# Side-chain replacements in a minibinder against an Aspergillus lentulus epimerase/dehydratase domain

How do you cover a greasy helix face, satisfy the backbone of a neighboring strand and accommodate charges at the rim, all with one small protein? That is the problem posed by this site on an NAD-dependent epimerase/dehydratase domain-containing protein from Aspergillus lentulus. All structures and binding effects here come from computation, not measurement.

Target: MEWPSFPVDEEAATNPMDTYAISKLCVEETARGFARRFSQAGVDIYVLRLAAVIAPDEYEQYLLHWKEDPAELKVVGWSYTDACDFGQMCHLAVLRDGLGYRVFNATNDEITVETETTEGFLKRNAPEVMFTREMEGREAPLTNRKMKEMLRFQQDHSGQNYFAYTSSVGDT

Starting binder: MTEEEKIELAKEIAEEFREVLEEIAEILYGDDEDKKEKMKNMVYPFGDKVDVGDDPYLILIKAQKNN

The 67-residue binder lays its first helix across a target helix and pairs its second strand with a target strand. Each variant is built on, and compared with, the parent sequence, meaning the best design so far. All replacements are in the binder.

## L58I

Strand residue L58 touches target L48 and F86 and hydrogen-bonds to L48 through its backbone. The L58I change is predicted to be neutral for binding. Isoleucine keeps the backbone bond and F86 while trading side-chain contact with L48 for L50, apparently an even exchange.

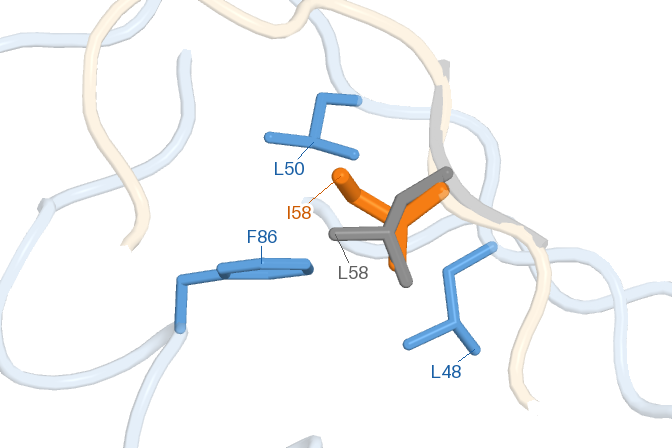
L58I beside target L48, L50 and F86, with the old side chain gray, the new one orange and target residues blue. Each close-up shows one of several predicted models, with close polar atoms joined by dashes; the text goes by what most predictions agree on, which may be fewer bonds.

## K49P and P56D

Both sit in a loop: K49 has no lasting target contact, while P56 rests against target Y20 and bonds to the L50 backbone. The pair is predicted to strengthen binding and becomes the parent sequence. D56 keeps those contacts, adding a hydrogen bond to Y20 and a salt bridge with target K24. That is a plausible cause, though P49, still without steady contact, could help by stiffening the loop.

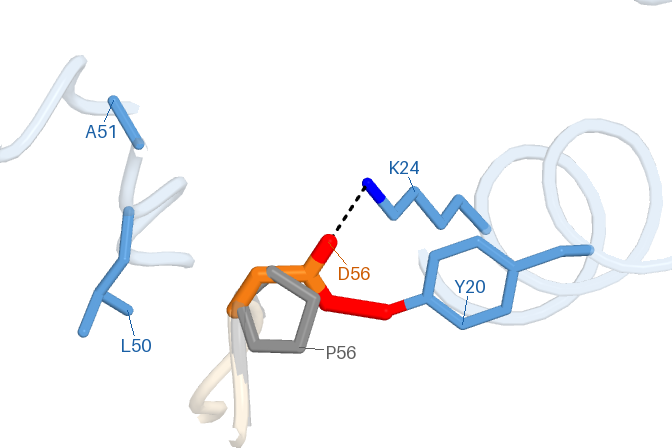
P56D with target Y20, K24, L50 and A51.

## L28Y, I61L and K62E

Helix residue L28 touches target T19 and S23. On the strand, I61 meets target I45, and K62 forms salt bridges with target D44 and D97. This variant likely binds on par with the parent. Y28 adds target I22 and C26, L61 shifts to V43, and E62 faces both aspartates with a like charge. Extra packing may offset the lost salt bridges.

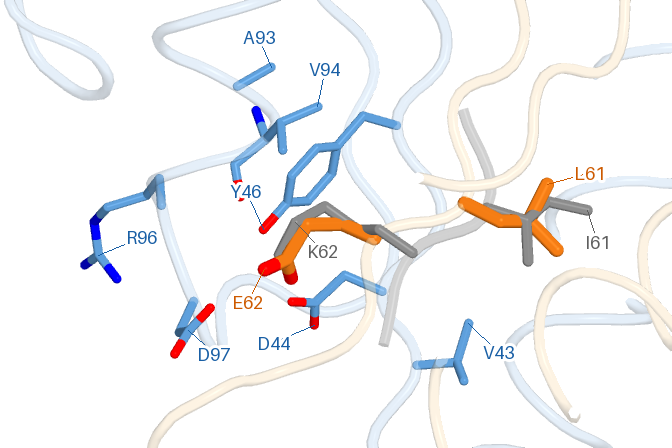
K62E and I61L near target V43, D44 and D97.

## V20I and Y57D

Helix residue V20 contacts target T30 and F34; strand residue Y57 spans target K24, V27, E28, V47 and R49, hydrogen-bonding to E28. These replacements leave an equally good predicted binder. I20 keeps only F34. D57 forms a salt bridge with K24, perhaps compensating for the missing ring and the nearby negative E28.

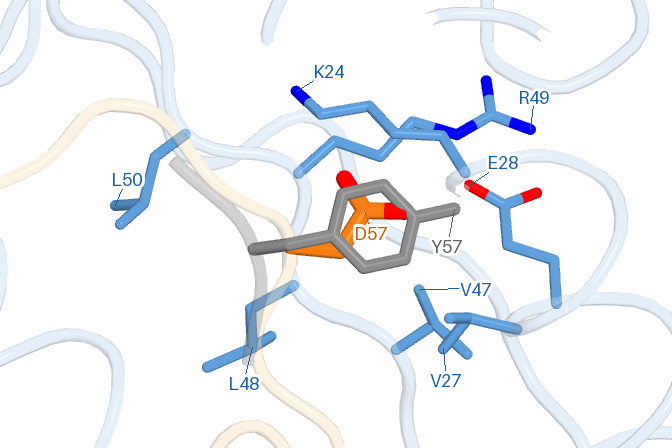
Y57D among target K24, E28, V47 and R49.

## I59M

Strand residue I59 sits against target V27 and V47. Relative to the parent, I59M makes the modelled interaction weaker. Methionine keeps both and also reaches target A31 and I45, so more contact is not automatically better. A flexible chain may suit this spot less than β-branched isoleucine, which favors strand geometry.

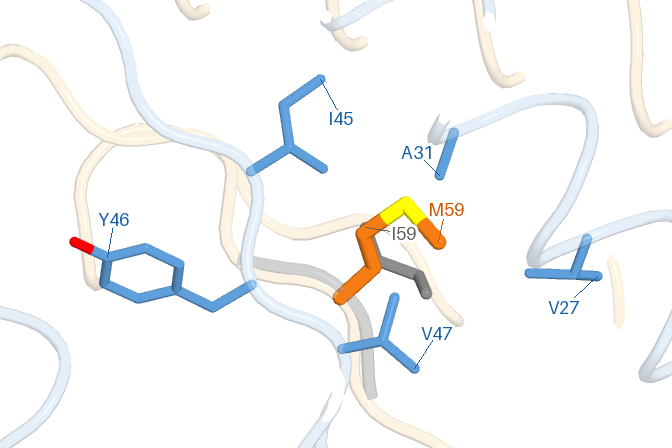
I59M with target V27, A31, I45 and V47.

## I61Q

I61 lies against target I45. The I61Q change is predicted to hurt binding. Glutamine touches V43 as well as I45, while binder I13 loses target F34 and V43. Placing a polar amide among these hydrocarbons probably costs water interactions that nothing repays.

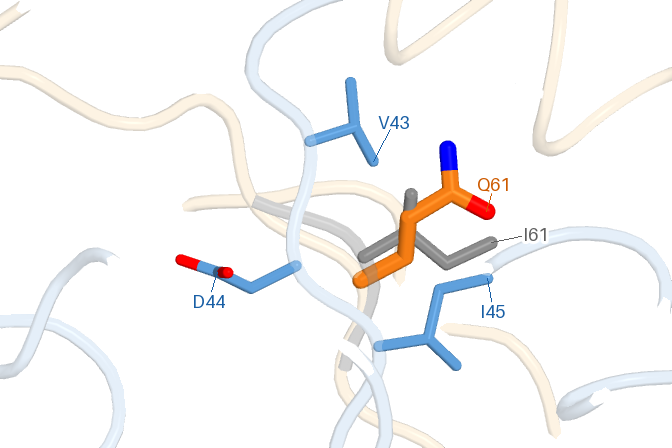
I61Q beside target V43, D44 and I45.

## Q64L

Loop residue Q64 touches target G42, D44 and D97, bonding to G42 through its backbone and to D44 through its side chain. In the calculations, Q64L leaves binding essentially unchanged. Leucine keeps these contacts except the D44 hydrogen bond, which therefore seems to contribute little.

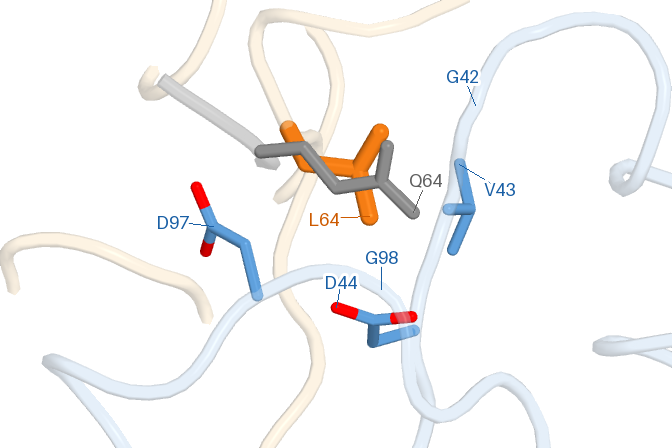
Q64L near target G42, D44 and D97.

## I59L

Here the isoleucine against target V27 and V47 becomes its isomer. The variant is likely a looser binder than the parent. Leucine gains target I45 but loses V27, as does binder M39. With size and hydrophobicity conserved, shape and β-branching are the likely explanation, as with methionine.

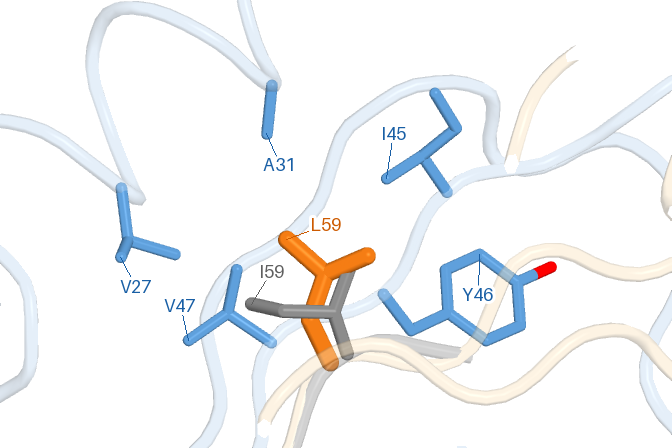
I59L with target V27, I45 and V47.

## L28N and A63K

L28 contacts target T19 and S23, while strand residue A63 only grazes target G42 and D97. The pair leaves predicted affinity about where it was. N28 retains just T19, and K63 hydrogen-bonds to the target A41 backbone. Either the effects cancel or neither matters much.

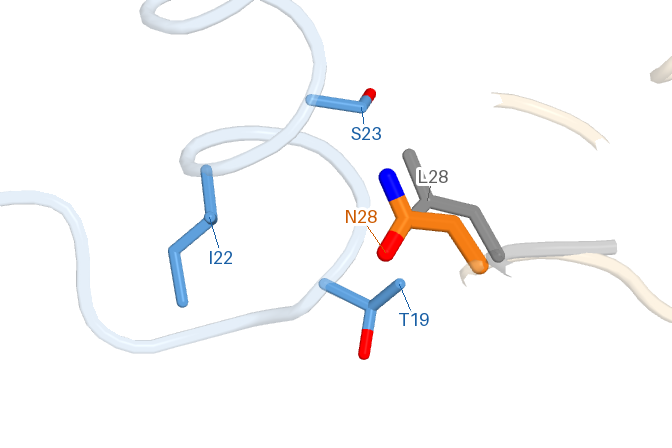
L28N next to target T19, I22 and S23.

## V52T and L58F

Loop residue V52 touches target V53 and F86, and L58 touches target L48 and F86. Compared with the parent, the computed interaction is neither stronger nor weaker. T52 largely withdraws, while F58 extends to target C90, so the larger ring may make up for the more polar threonine.

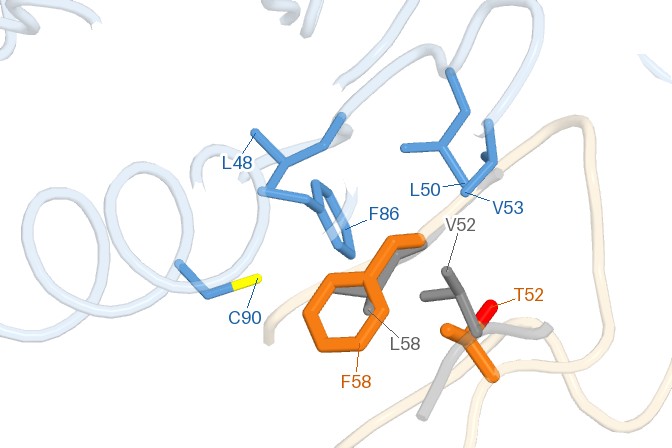
L58F and V52T around target L48, V53, F86 and C90.

## F17W

F17, in the first helix, covers target T30, A31 and F34. The F17W change is expected to hurt binding. Tryptophan adds a hydrogen bond to T30 and contact with target I45, but binder V20 loses T30. The bulkier ring may disturb the fit between the helices.

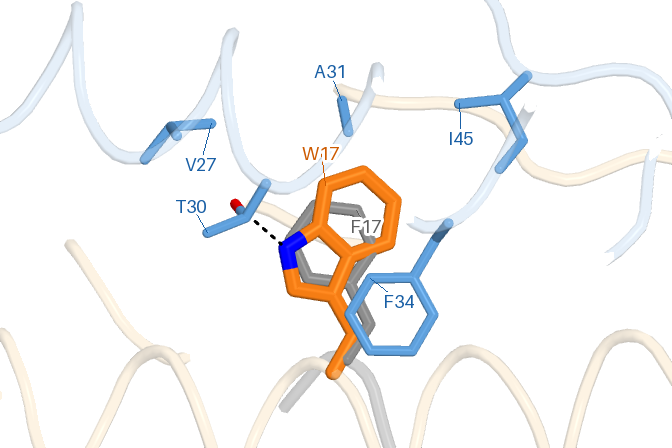
F17W against target T30, A31, F34 and I45.

## F17L and Q64E

This variant shrinks the side chain on target T30, A31 and F34 and charges the one that hydrogen-bonds to target D44. The calculations predict no real change in binding. L17 gives up A31, and E64 keeps its backbone bond to target G42 despite a like charge near D44. Position 17 seems to tolerate shrinking better than growing.

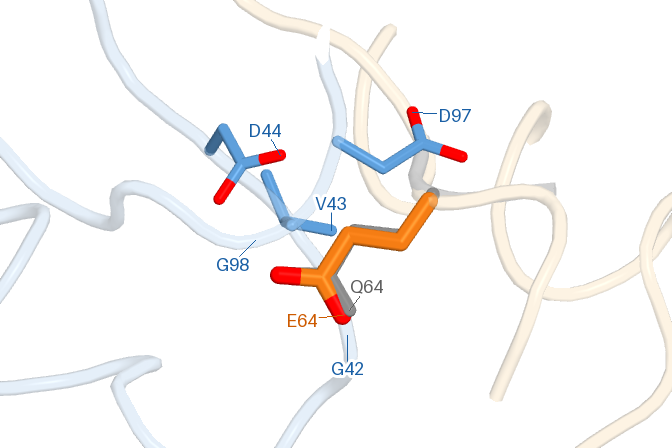
Q64E near target G42, D44 and D97.

## K65N

Loop residue K65 makes only a backbone hydrogen bond to target D97. K65N is likely tighter than the parent and is carried forward. Asparagine keeps that bond and adds hydrogen bonds to D97 and the backbone of target V94 and L95. Its short amide appears well suited to capping the end of this target helix. Binder N66 and N67 also gain hydrogen bonds.

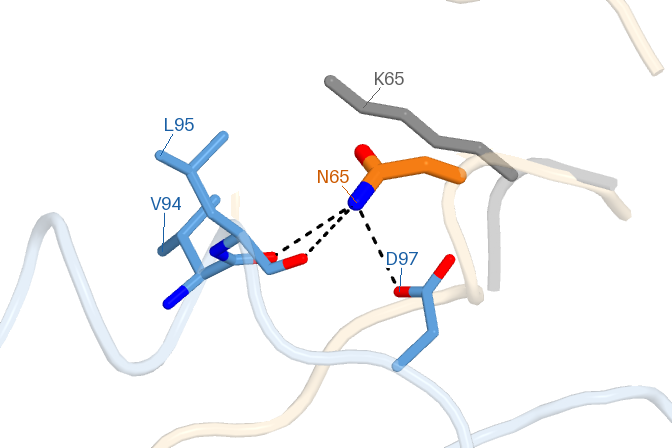
K65N with target V94, L95 and D97.

## L28W and N67T

L28 meets target T19 and S23, and terminal N67 hydrogen-bonds to the target A41 backbone. These replacements leave a weaker predicted binder. W28 adds target I22, T67 swaps its hydrogen bond for contact with G42, and binder N65 loses its bond to L95. Either tryptophan's bulk or a loosened tail could be responsible.

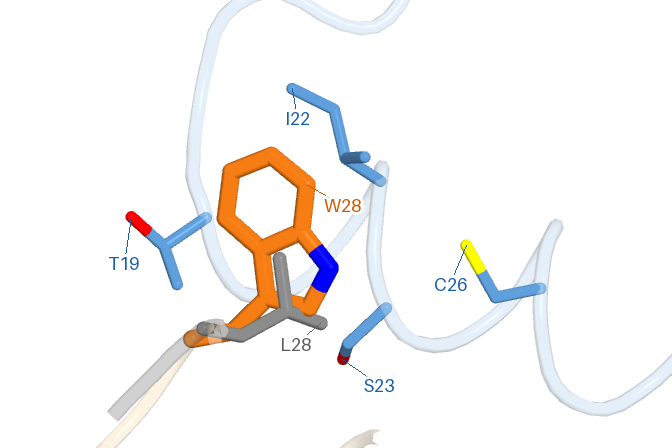
L28W beside target T19, I22, S23 and C26.

## I59Q and L60W

I59 contacts target V27 and V47; its neighbor L60 touches target A93 and V94 and pairs with the Y46 backbone. Relative to the parent, the modelled interaction is far weaker. Neither new residue holds a steady target contact, and the backbone bond disappears. Polarity at 59, bulk at 60 or both probably pry the strands apart.

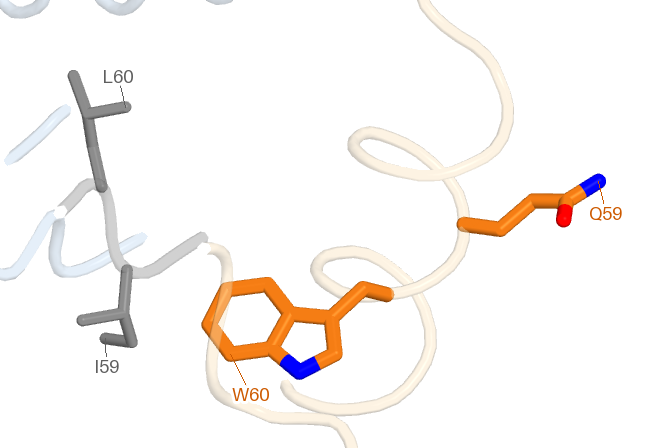
L60W and I59Q, with the old binder laid onto the new pose and no target residue close enough to draw.

## D56G and L60F

D56 bonds to target Y20 and K24, and L60 sits against target A93 and V94. The pair is predicted to hurt binding severely. G56 keeps only its backbone bond to target L50. F60 adds target L48 and C90, but binder F46 and N65 lose their hold on V94. Lost polar anchoring and crowding are both plausible, and this variant cannot separate them.

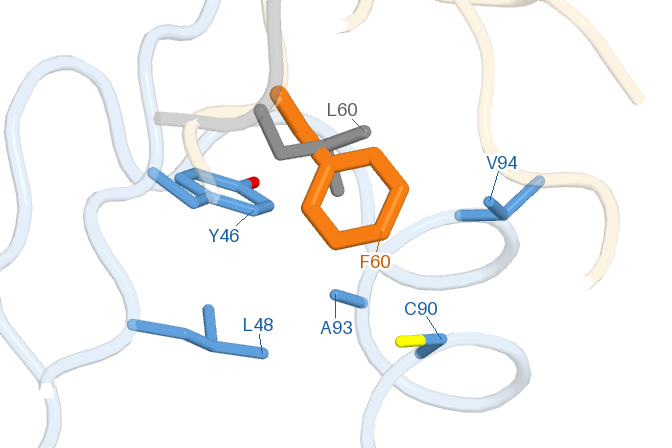
L60F among target Y46, L48, C90, A93 and V94.

## V52P, Y57E and I61V

V52 touches target F86, Y57 stretches from target K24 to R49, and I61 meets target I45. Together, these replacements are predicted to strengthen binding, and all are kept. P52 contacts V53 and F86, V61 retains I45, and E57 touches K24, V47 and the like-charged E28. Proline may steady the loop, since binder V50 also gains F86, but the contacts do not clearly explain the gain or single out one replacement.

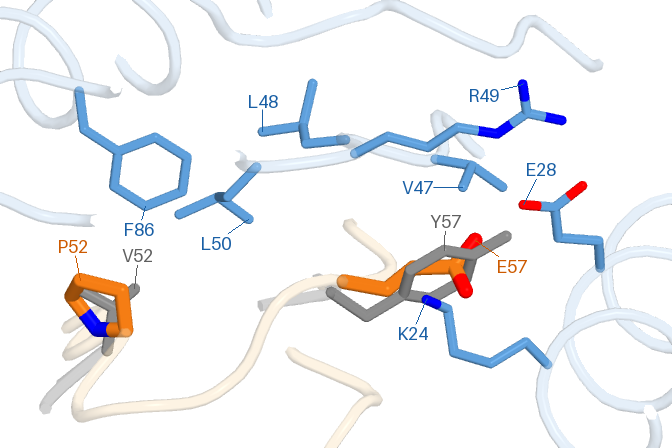
Y57E and V52P near target K24, E28, V47 and F86.

## What this target wants

The best design carries K49P, V52P, P56D, Y57E, I61V and K65N. Its modelled interface is confident, and it is predicted to bind far better than the starting design.

Final binder: MTEEEKIELAKEIAEEFREVLEEIAEILYGDDEDKKEKMKNMVYPFGDPVDPGDDDELILVKAQNNN

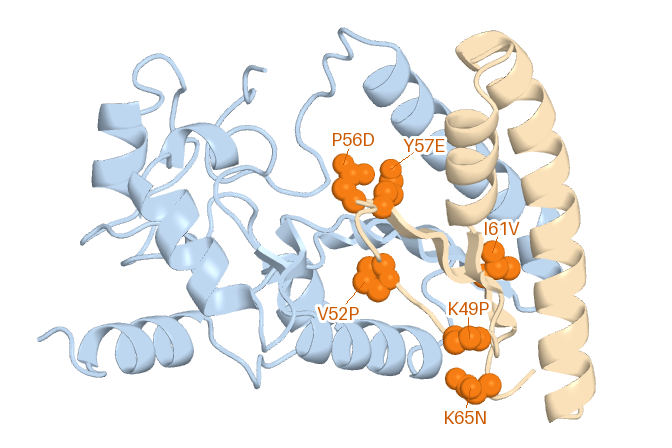
The final complex, with the target pale blue, the binder pale orange and side chains that differ from the start as orange spheres.

The predictions favor a binder strand whose backbone pairs with the target at binder positions 58, 60 and 62, backed by a hydrophobic helix face built around I13, F17, V20 and L21. They favor isoleucine at 59, leucine at 60, a compact hydrophobe at 61 and phenylalanine or leucine at 17. At the edges, they favor asparagine at 65 and, on evidence from combined replacements, aspartate at 56 and prolines at 49 and 52. Positions 57, 58 and 64 look more forgiving.

The replacements to avoid, by these predictions, are methionine or leucine at 59, glutamine at 61 and tryptophan at 17. Aromatics at 60, glutamine at 59, glycine at 56 and the L28W and N67T pair are also suspect, though each appears only in combination. Throughout the core, a side chain that fits seems to matter more than one that touches additional residues.